# Designing a minibinder against alkylmercury lyase

The target is alkylmercury lyase from Mycobacteriaceae.

Target sequence: MRVEILSSSDCPNAAAAHELLVDCLAVLGIDTAIVERVGPFPSPSVLIDGTDVMCPDQPPTGDFCRLDLPTRELIFAALRRAVAAES

Starting binder sequence: SREVRRLKRFLRESVKELIKFVERTMAEEPETVLRIKRRLRNEGYSERALREAKRLIEKKMKDPEARQLAVNFINHLIKKKRELLRAIRREAQQ

The two are predicted to dock like this:
């Protein structure tokens, strides 16, 4: 699976999203690197296999700050789906 | 300029995200939500409008974690608004 964080240097909260994602990977025992991409993105965005965990039906496009962060539960659900898909 | 246009779009879209968050997290304060939305939309995302939104959130938003997130977010937007105004000023002097 591919795990990514998209962020912008103009926005807060990327560190909080990163910490939460690291914790979720550790709890589920998933040994994968987090790909960090900095640029004109909705920031922060957590992607699992290219899909935004908060908005799975639209691409992560735009240059703005998000105030909503993914919950632990949303990240767990996306990671579990990705693990199941790899079997 | 490209930088000024980018910062204007960035602020406009980021304020829309703030409005969505306020609508969701302060649903029990509908009059305050409407006041925040009106102020931000009518004053073109001015620093004064952002400061008023922050003051109302500090006073009326009950969830302390959500309140802190929103306050921090607004502080970043004020900083970016000041950067935009500086960029406009630099271009006018060229």
């Amino acid at each position: 699976m591919r795990v990514e964080i998209l962020s912008s240097s103009d926005c807060p909260n990327a560190a909080a999203a990163h910490e939460l994602l690291v914790d979720c990977l550790a709890v589920l025992g998933i040994d994968t690197a987090i790909v960090e991409r900095v640029g004109p993105f909705p920031s922060p965005s957590v992607l699992i296999d290219g899909t935004d965990v908060m908005c799975p039906d639209q691409p992560p496009t735009g240059d703005f700050c998000r105030l909503d962060l993914p919950t632990r539960e949303l990240i767990f659900a996306a990671l579990r789906r990705a693990v199941a898909a790899e079997s | 300029s490209r930088e000024v246009r980018r910062l204007k779009r960035f602020l406009r879209e980021s304020v829309k995200e703030l409005i969505k968050f306020v609508e969701r997290t302060m649903a029990e304060e509908p009059e305050t939500v409407l006041r925040i939305k009106r102020r931000l939309r009518n004053e073109g995302y001015s620093e004064r409008a952002l400061r008023e939104a922050k003051r109302l959130i500090e006073k009326k938003m009950k969830d302390p974690e959500a309140r802190q997130l929103a306050v921090n977010f607004i502080n970043h937007l004020i900083k970016k608004k000041r950067e935009l105004l500086r960029a406009i000023r630099r271009e006018a002097q060229q």

Every structure and change in binding described here is a computational prediction, not an experimental observation.

## Along the target's Phe64–Leu67 loop

Step 1, F73Q in the binder's fourth helix, is predicted to be beneficial. Phe73 rests against target Cys65, Arg66 and Leu67. Gln73 keeps the Leu67 contact and adds a hydrogen bond to the Cys65 backbone, although binder Arg24 loses its salt bridge to target Asp68. Loops often leave backbone groups unpaired, which may be why an amide suits this spot. This variant becomes the parent sequence, on which further replacements are made.

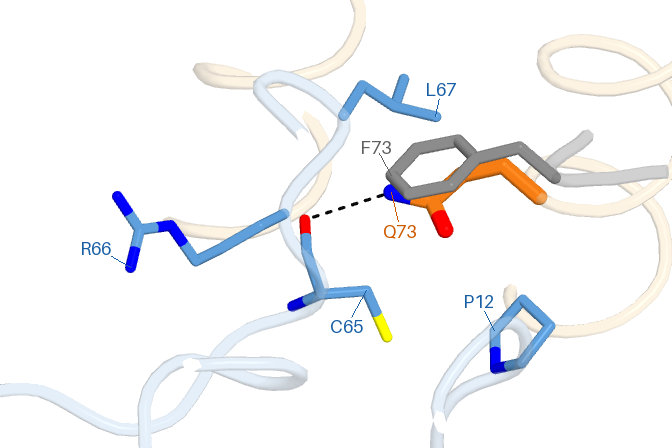
F73Q, with the old side chain in gray, the new one in orange, and target Pro12, Cys65, Arg66 and Leu67 in blue. Each close-up shows one of several predicted models, with close polar atoms joined by dashes; the discussion ignores those that don't recur across predictions.

In step 2, S14L in the first helix is predicted to be strongly deleterious. Ser14 hydrogen-bonds to the backbone of target Cys65, whereas the leucine variant cannot be placed reliably on the target. Leucine has no hydroxyl and is probably too bulky for so close an approach. Ser14 stays.

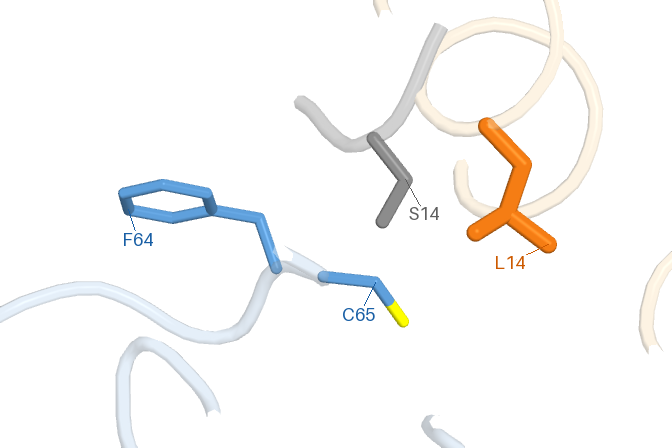
S14L beside target Phe64 and Cys65.

Step 3 combines E17K and F21L in the first helix, with a strongly deleterious predicted effect. Lys17 still meets target Phe64, and Leu21 still meets target Leu67. Elsewhere, binder Asn72 gains a contact with target Pro12, but binder Arg6, Phe10 and Lys80 each lose one with target Asp10. This suggests a shift in how the binder sits, which cannot be assigned to either replacement alone. Neither is kept.

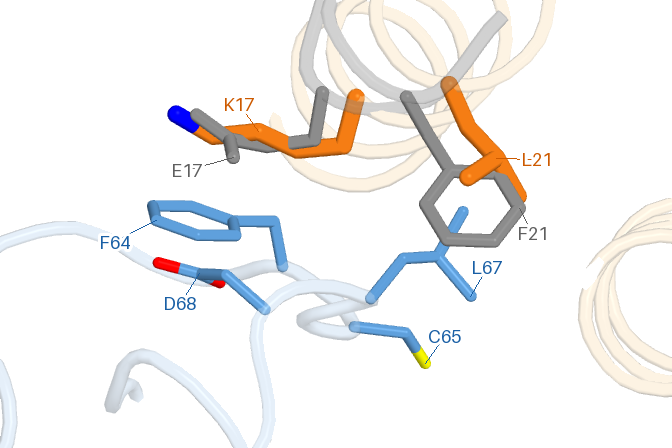
E17K and F21L near target Phe64, Leu67 and Asp68.

## Around target Asp10, Asp63 and Phe64

Step 4 makes F10E in the first helix and is predicted to be strongly deleterious. Binder Phe10 lies against target Asp10, Cys11, Asp63, Phe64 and Cys65; with glutamate, no dependable model of the complex emerges. A likely reason is that the replacement removes a broad ring while putting negative charge between two aspartates. The parent sequence is unchanged.

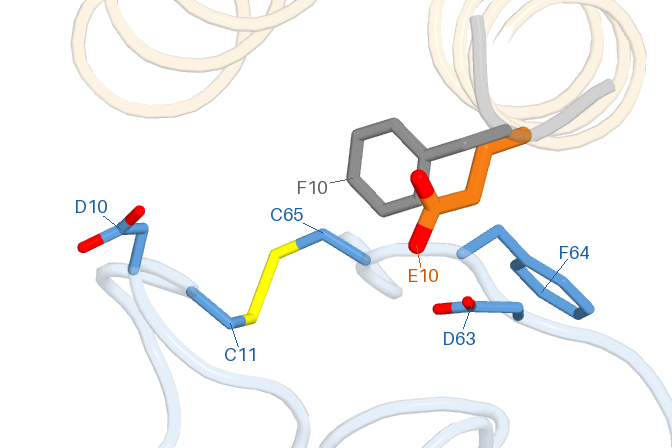
F10E among target Asp10, Cys11, Asp63, Phe64 and Cys65.

At the same position, F10H is predicted to be beneficial in step 5. His10 retains the ring contacts with target Asp63 and Phe64, trades the others for target Ser9, and hydrogen-bonds to Asp63. Nearby, binder Arg9 reaches Asp63, binder Glu13 bonds to its backbone, and binder His76 meets target Cys65. Target Asp10 loses its salt bridge to binder Arg6 and its packing with binder Lys80. A ring that can also donate a hydrogen bond seems well matched to this acidic patch, and His10 joins the parent sequence.

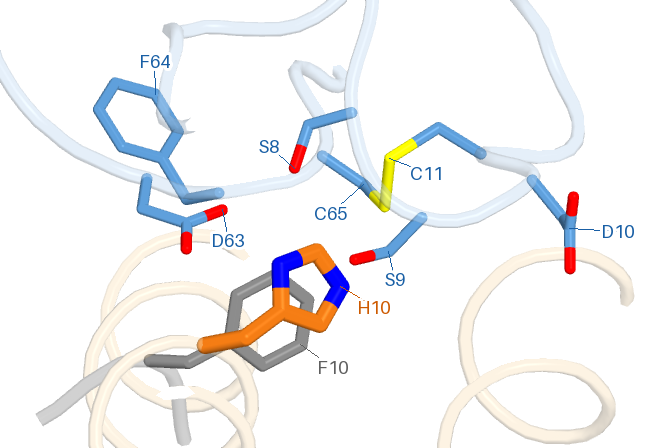
F10H with target Ser9, Asp10, Asp63, Phe64 and their neighbors.

The prediction for step 6, E17Q in the first helix, is neutral. Both side chains lie against target Phe64, and glutamine removes a negative charge close to target Asp68. That repulsion apparently costs little, and the parent sequence keeps Glu17.

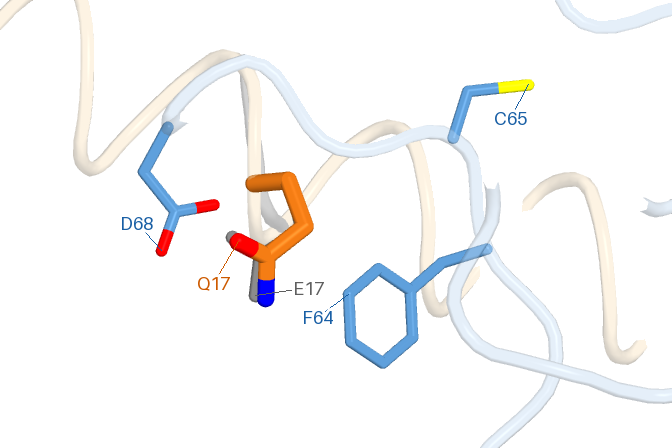
E17Q near target Phe64, Cys65 and Asp68.

Step 7, H10Q, is predicted to be strongly deleterious. Gln10 still touches and hydrogen-bonds to target Asp63, but it loses the histidine's contacts with target Ser9 and Phe64. A new bond from binder His76 to the backbone of target Asp10 does not compensate. Position 10 therefore appears to need the flat surface of a ring, and His10 is retained.

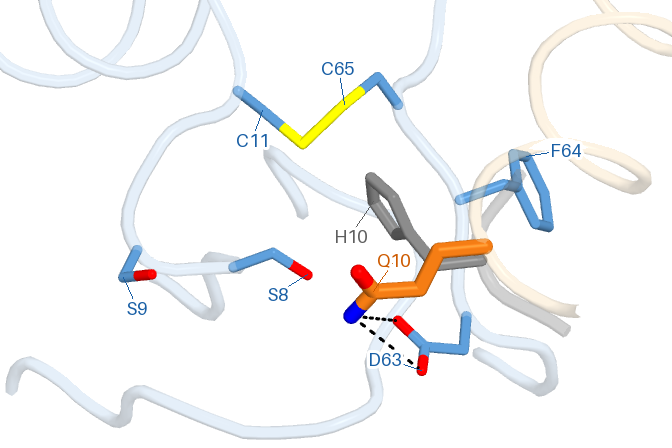
H10Q with target Ser9, Asp63, Phe64 and their neighbors.

Together, E13G and E17Q in the first helix are predicted to be beneficial in step 8. Binder Glu13 bonds to the backbone of target Asp63 and leans on target Phe64, while Gly13 only grazes them. Gln17 again keeps its Phe64 contact and removes the charge near target Asp68. Since E17Q alone is neutral, the gain seems to require E13G, by itself or in combination. Lost contacts do not explain an improvement, though less negative charge facing an acidic loop might. Both replacements are carried forward.

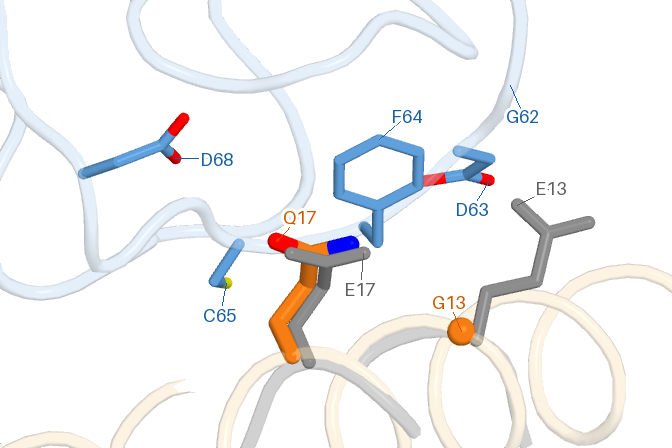
E13G and E17Q along target Asp63, Phe64, Cys65 and Asp68.

## Beside target Pro12 and Asn13

Step 9 introduces N72D in the fourth helix, a replacement predicted to be beneficial. Asparagine and aspartate have nearly the same shape, and both sit against target Pro12. Binder His76 also loses a contact with target Asp10. The added charge is the main chemical difference, but the contacts do not show why it would help. Asp72 enters the parent sequence.

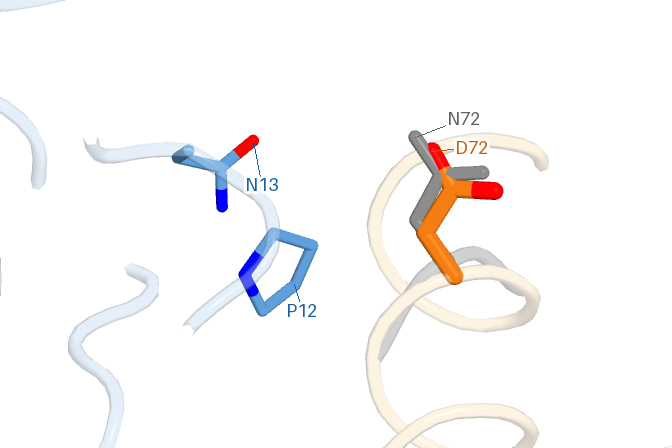
N72D beside target Pro12 and Asn13.

One helical turn away, L69A is predicted to be deleterious in step 10. Binder Leu69 only brushes the target's Asn13, Leu67 and Leu69. Alanine keeps just the faint Leu67 contact, while binder His76 gains one with target Ser9. The larger side chain may shield the edge of the interface or support the binder's own fold, and it stays.

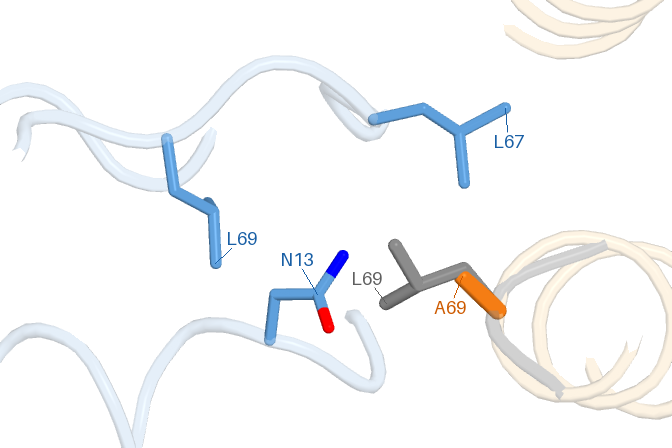
Binder replacement L69A opposite the target's Asn13, Leu67 and Leu69.

For step 11, D72M, the predicted effect is deleterious. Methionine touches target Pro12 as aspartate does, so the contacts offer no clear explanation. A longer, nonpolar side chain finds no new partner here, and Asp72 is kept.

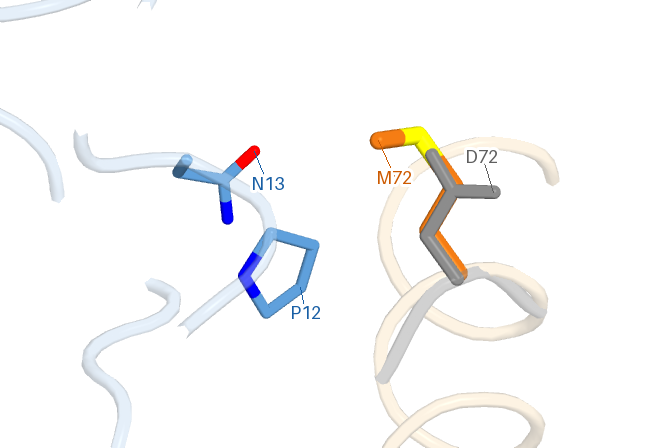
D72M beside target Pro12 and Asn13.

## Across the two target loops

Step 12, Q17D in the first helix, is predicted to be strongly deleterious. Asp17 keeps the contact with target Phe64, adds target Arg66 and bonds to the backbone of target Leu67. Binder Arg24 also pairs with target Asp68, and binder His76 touches target Asp10. More contacts evidently need not mean better predicted binding. Perhaps the short side chain holds its charge where shedding water is costly, and aspartate also favors helices less than glutamate or glutamine does. Gln17 remains.

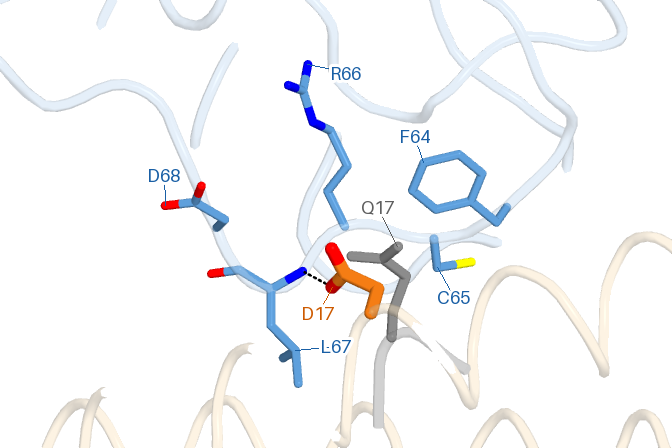
Q17D along target Phe64, Arg66, Leu67 and Asp68.

Step 13 pairs R6Y in the first helix with D72W in the fourth, and the combination is predicted to be strongly deleterious. In the parent sequence, Arg6 makes only glancing contact with target Asp63, and Asp72 rests on target Pro12. The variant has no trustworthy bound arrangement. Either large ring might crowd the interface, but their effects cannot be separated, and both are dropped.

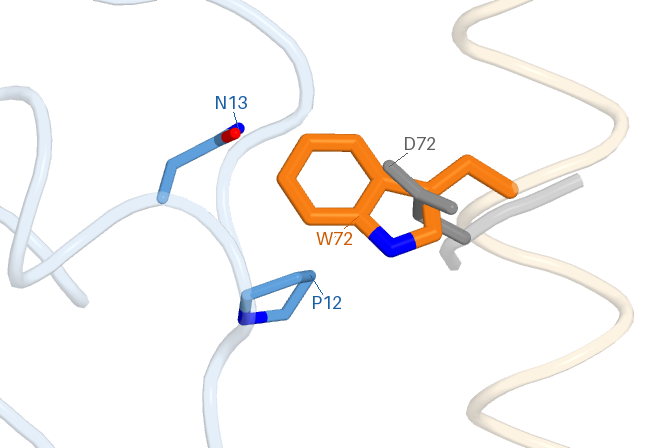
D72W beside target Pro12 and Asn13.

## Around target Leu67

F21I, in the first helix, is predicted to be deleterious in step 14. Both residues contact target Leu67, which binder Gln17 now reaches too. The smaller, branched isoleucine probably covers that leucine less well than a phenyl ring does. The parent sequence keeps Phe21.

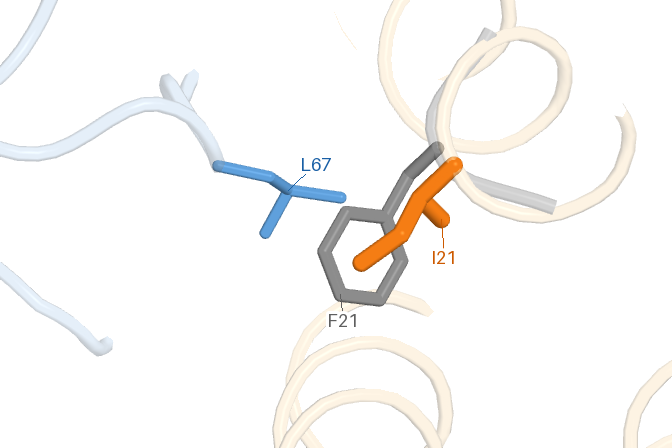
F21I next to target Leu67.

Step 15 makes L18V in the same helix, with a deleterious predicted result. Leu18 sits against target Leu67, but the shorter valine scarcely reaches it. New contacts from binder Gln73 to target Cys65 and from binder His76 to target Asp10 do not make up the difference. Reach seems to matter as well as hydrophobicity, and Leu18 stays.

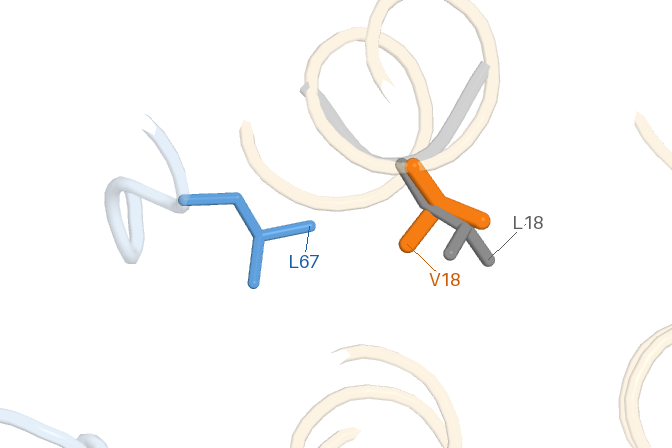
L18V next to target Leu67.

Step 16, Q73F, restores the starting residue and is predicted to be strongly deleterious. Phe73 touches target Pro12, Cys65 and Leu67 but cannot make glutamine's hydrogen bond to the Cys65 backbone. Binder Leu69 settles against target Leu67, while binder Asp72 and Lys80 lose their packing with target Pro12 and Ser9, respectively. As in step 1, the backbone bond appears to be worth more than added nonpolar surface. Gln73 is retained.

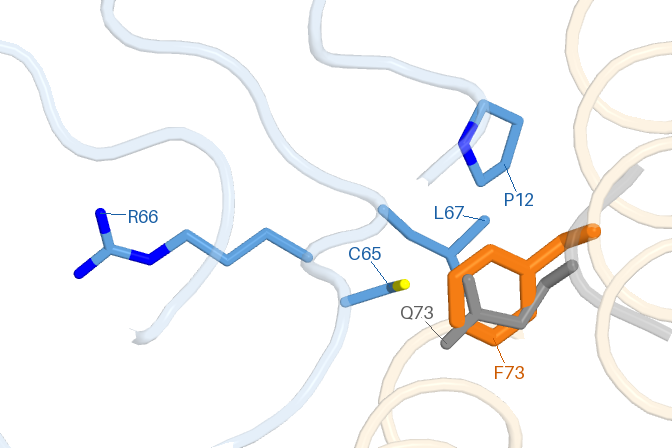
Q73F among target Pro12, Cys65, Arg66 and Leu67.

## What the target wants from a binder

The best design is the parent sequence established in step 9, carrying F10H, E13G, E17Q, N72D and F73Q. It is predicted to bind far better than the starting design, and its interface is modelled with confidence.

Best binder sequence: SREVRRLKRHLRGSVKQLIKFVERTMAEEPETVLRIKRRLRNEGYSERALREAKRLIEKKMKDPEARQLAVDQINHLIKKKRELLRAIRREAQQ

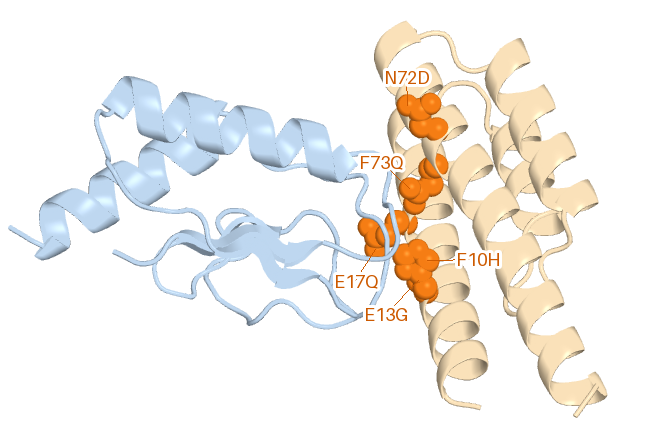
The whole final complex, with the target in pale blue, the binder in pale orange, and side chains that differ from the start as orange spheres.

The predictions favor a binder that hydrogen-bonds to the backbone of target Cys65 from both helices, through a small Ser14 and the amide of Gln73. At binder position 10 they favor histidine, a polar ring that bonds to target Asp63 while covering target Ser9 and Phe64. Target Leu67 is best served by large hydrophobic partners, binder Leu18 and Phe21, with binder Leu69 at the margin.

Around this center, the favored binder pairs Gly13 with Gln17 near target Phe64, and sets Asp72 and His76 against target Pro12. Its Lys80 bonds to the backbone of target Ser9 and forms a salt bridge with target Asp10, although no step tests His76 or Lys80 directly.

On the binder, the predictions argue against bulk at position 14, losing the ring at 10, aspartate at 17, methionine at 72, phenylalanine at 73, and smaller side chains at 18, 21 or 69.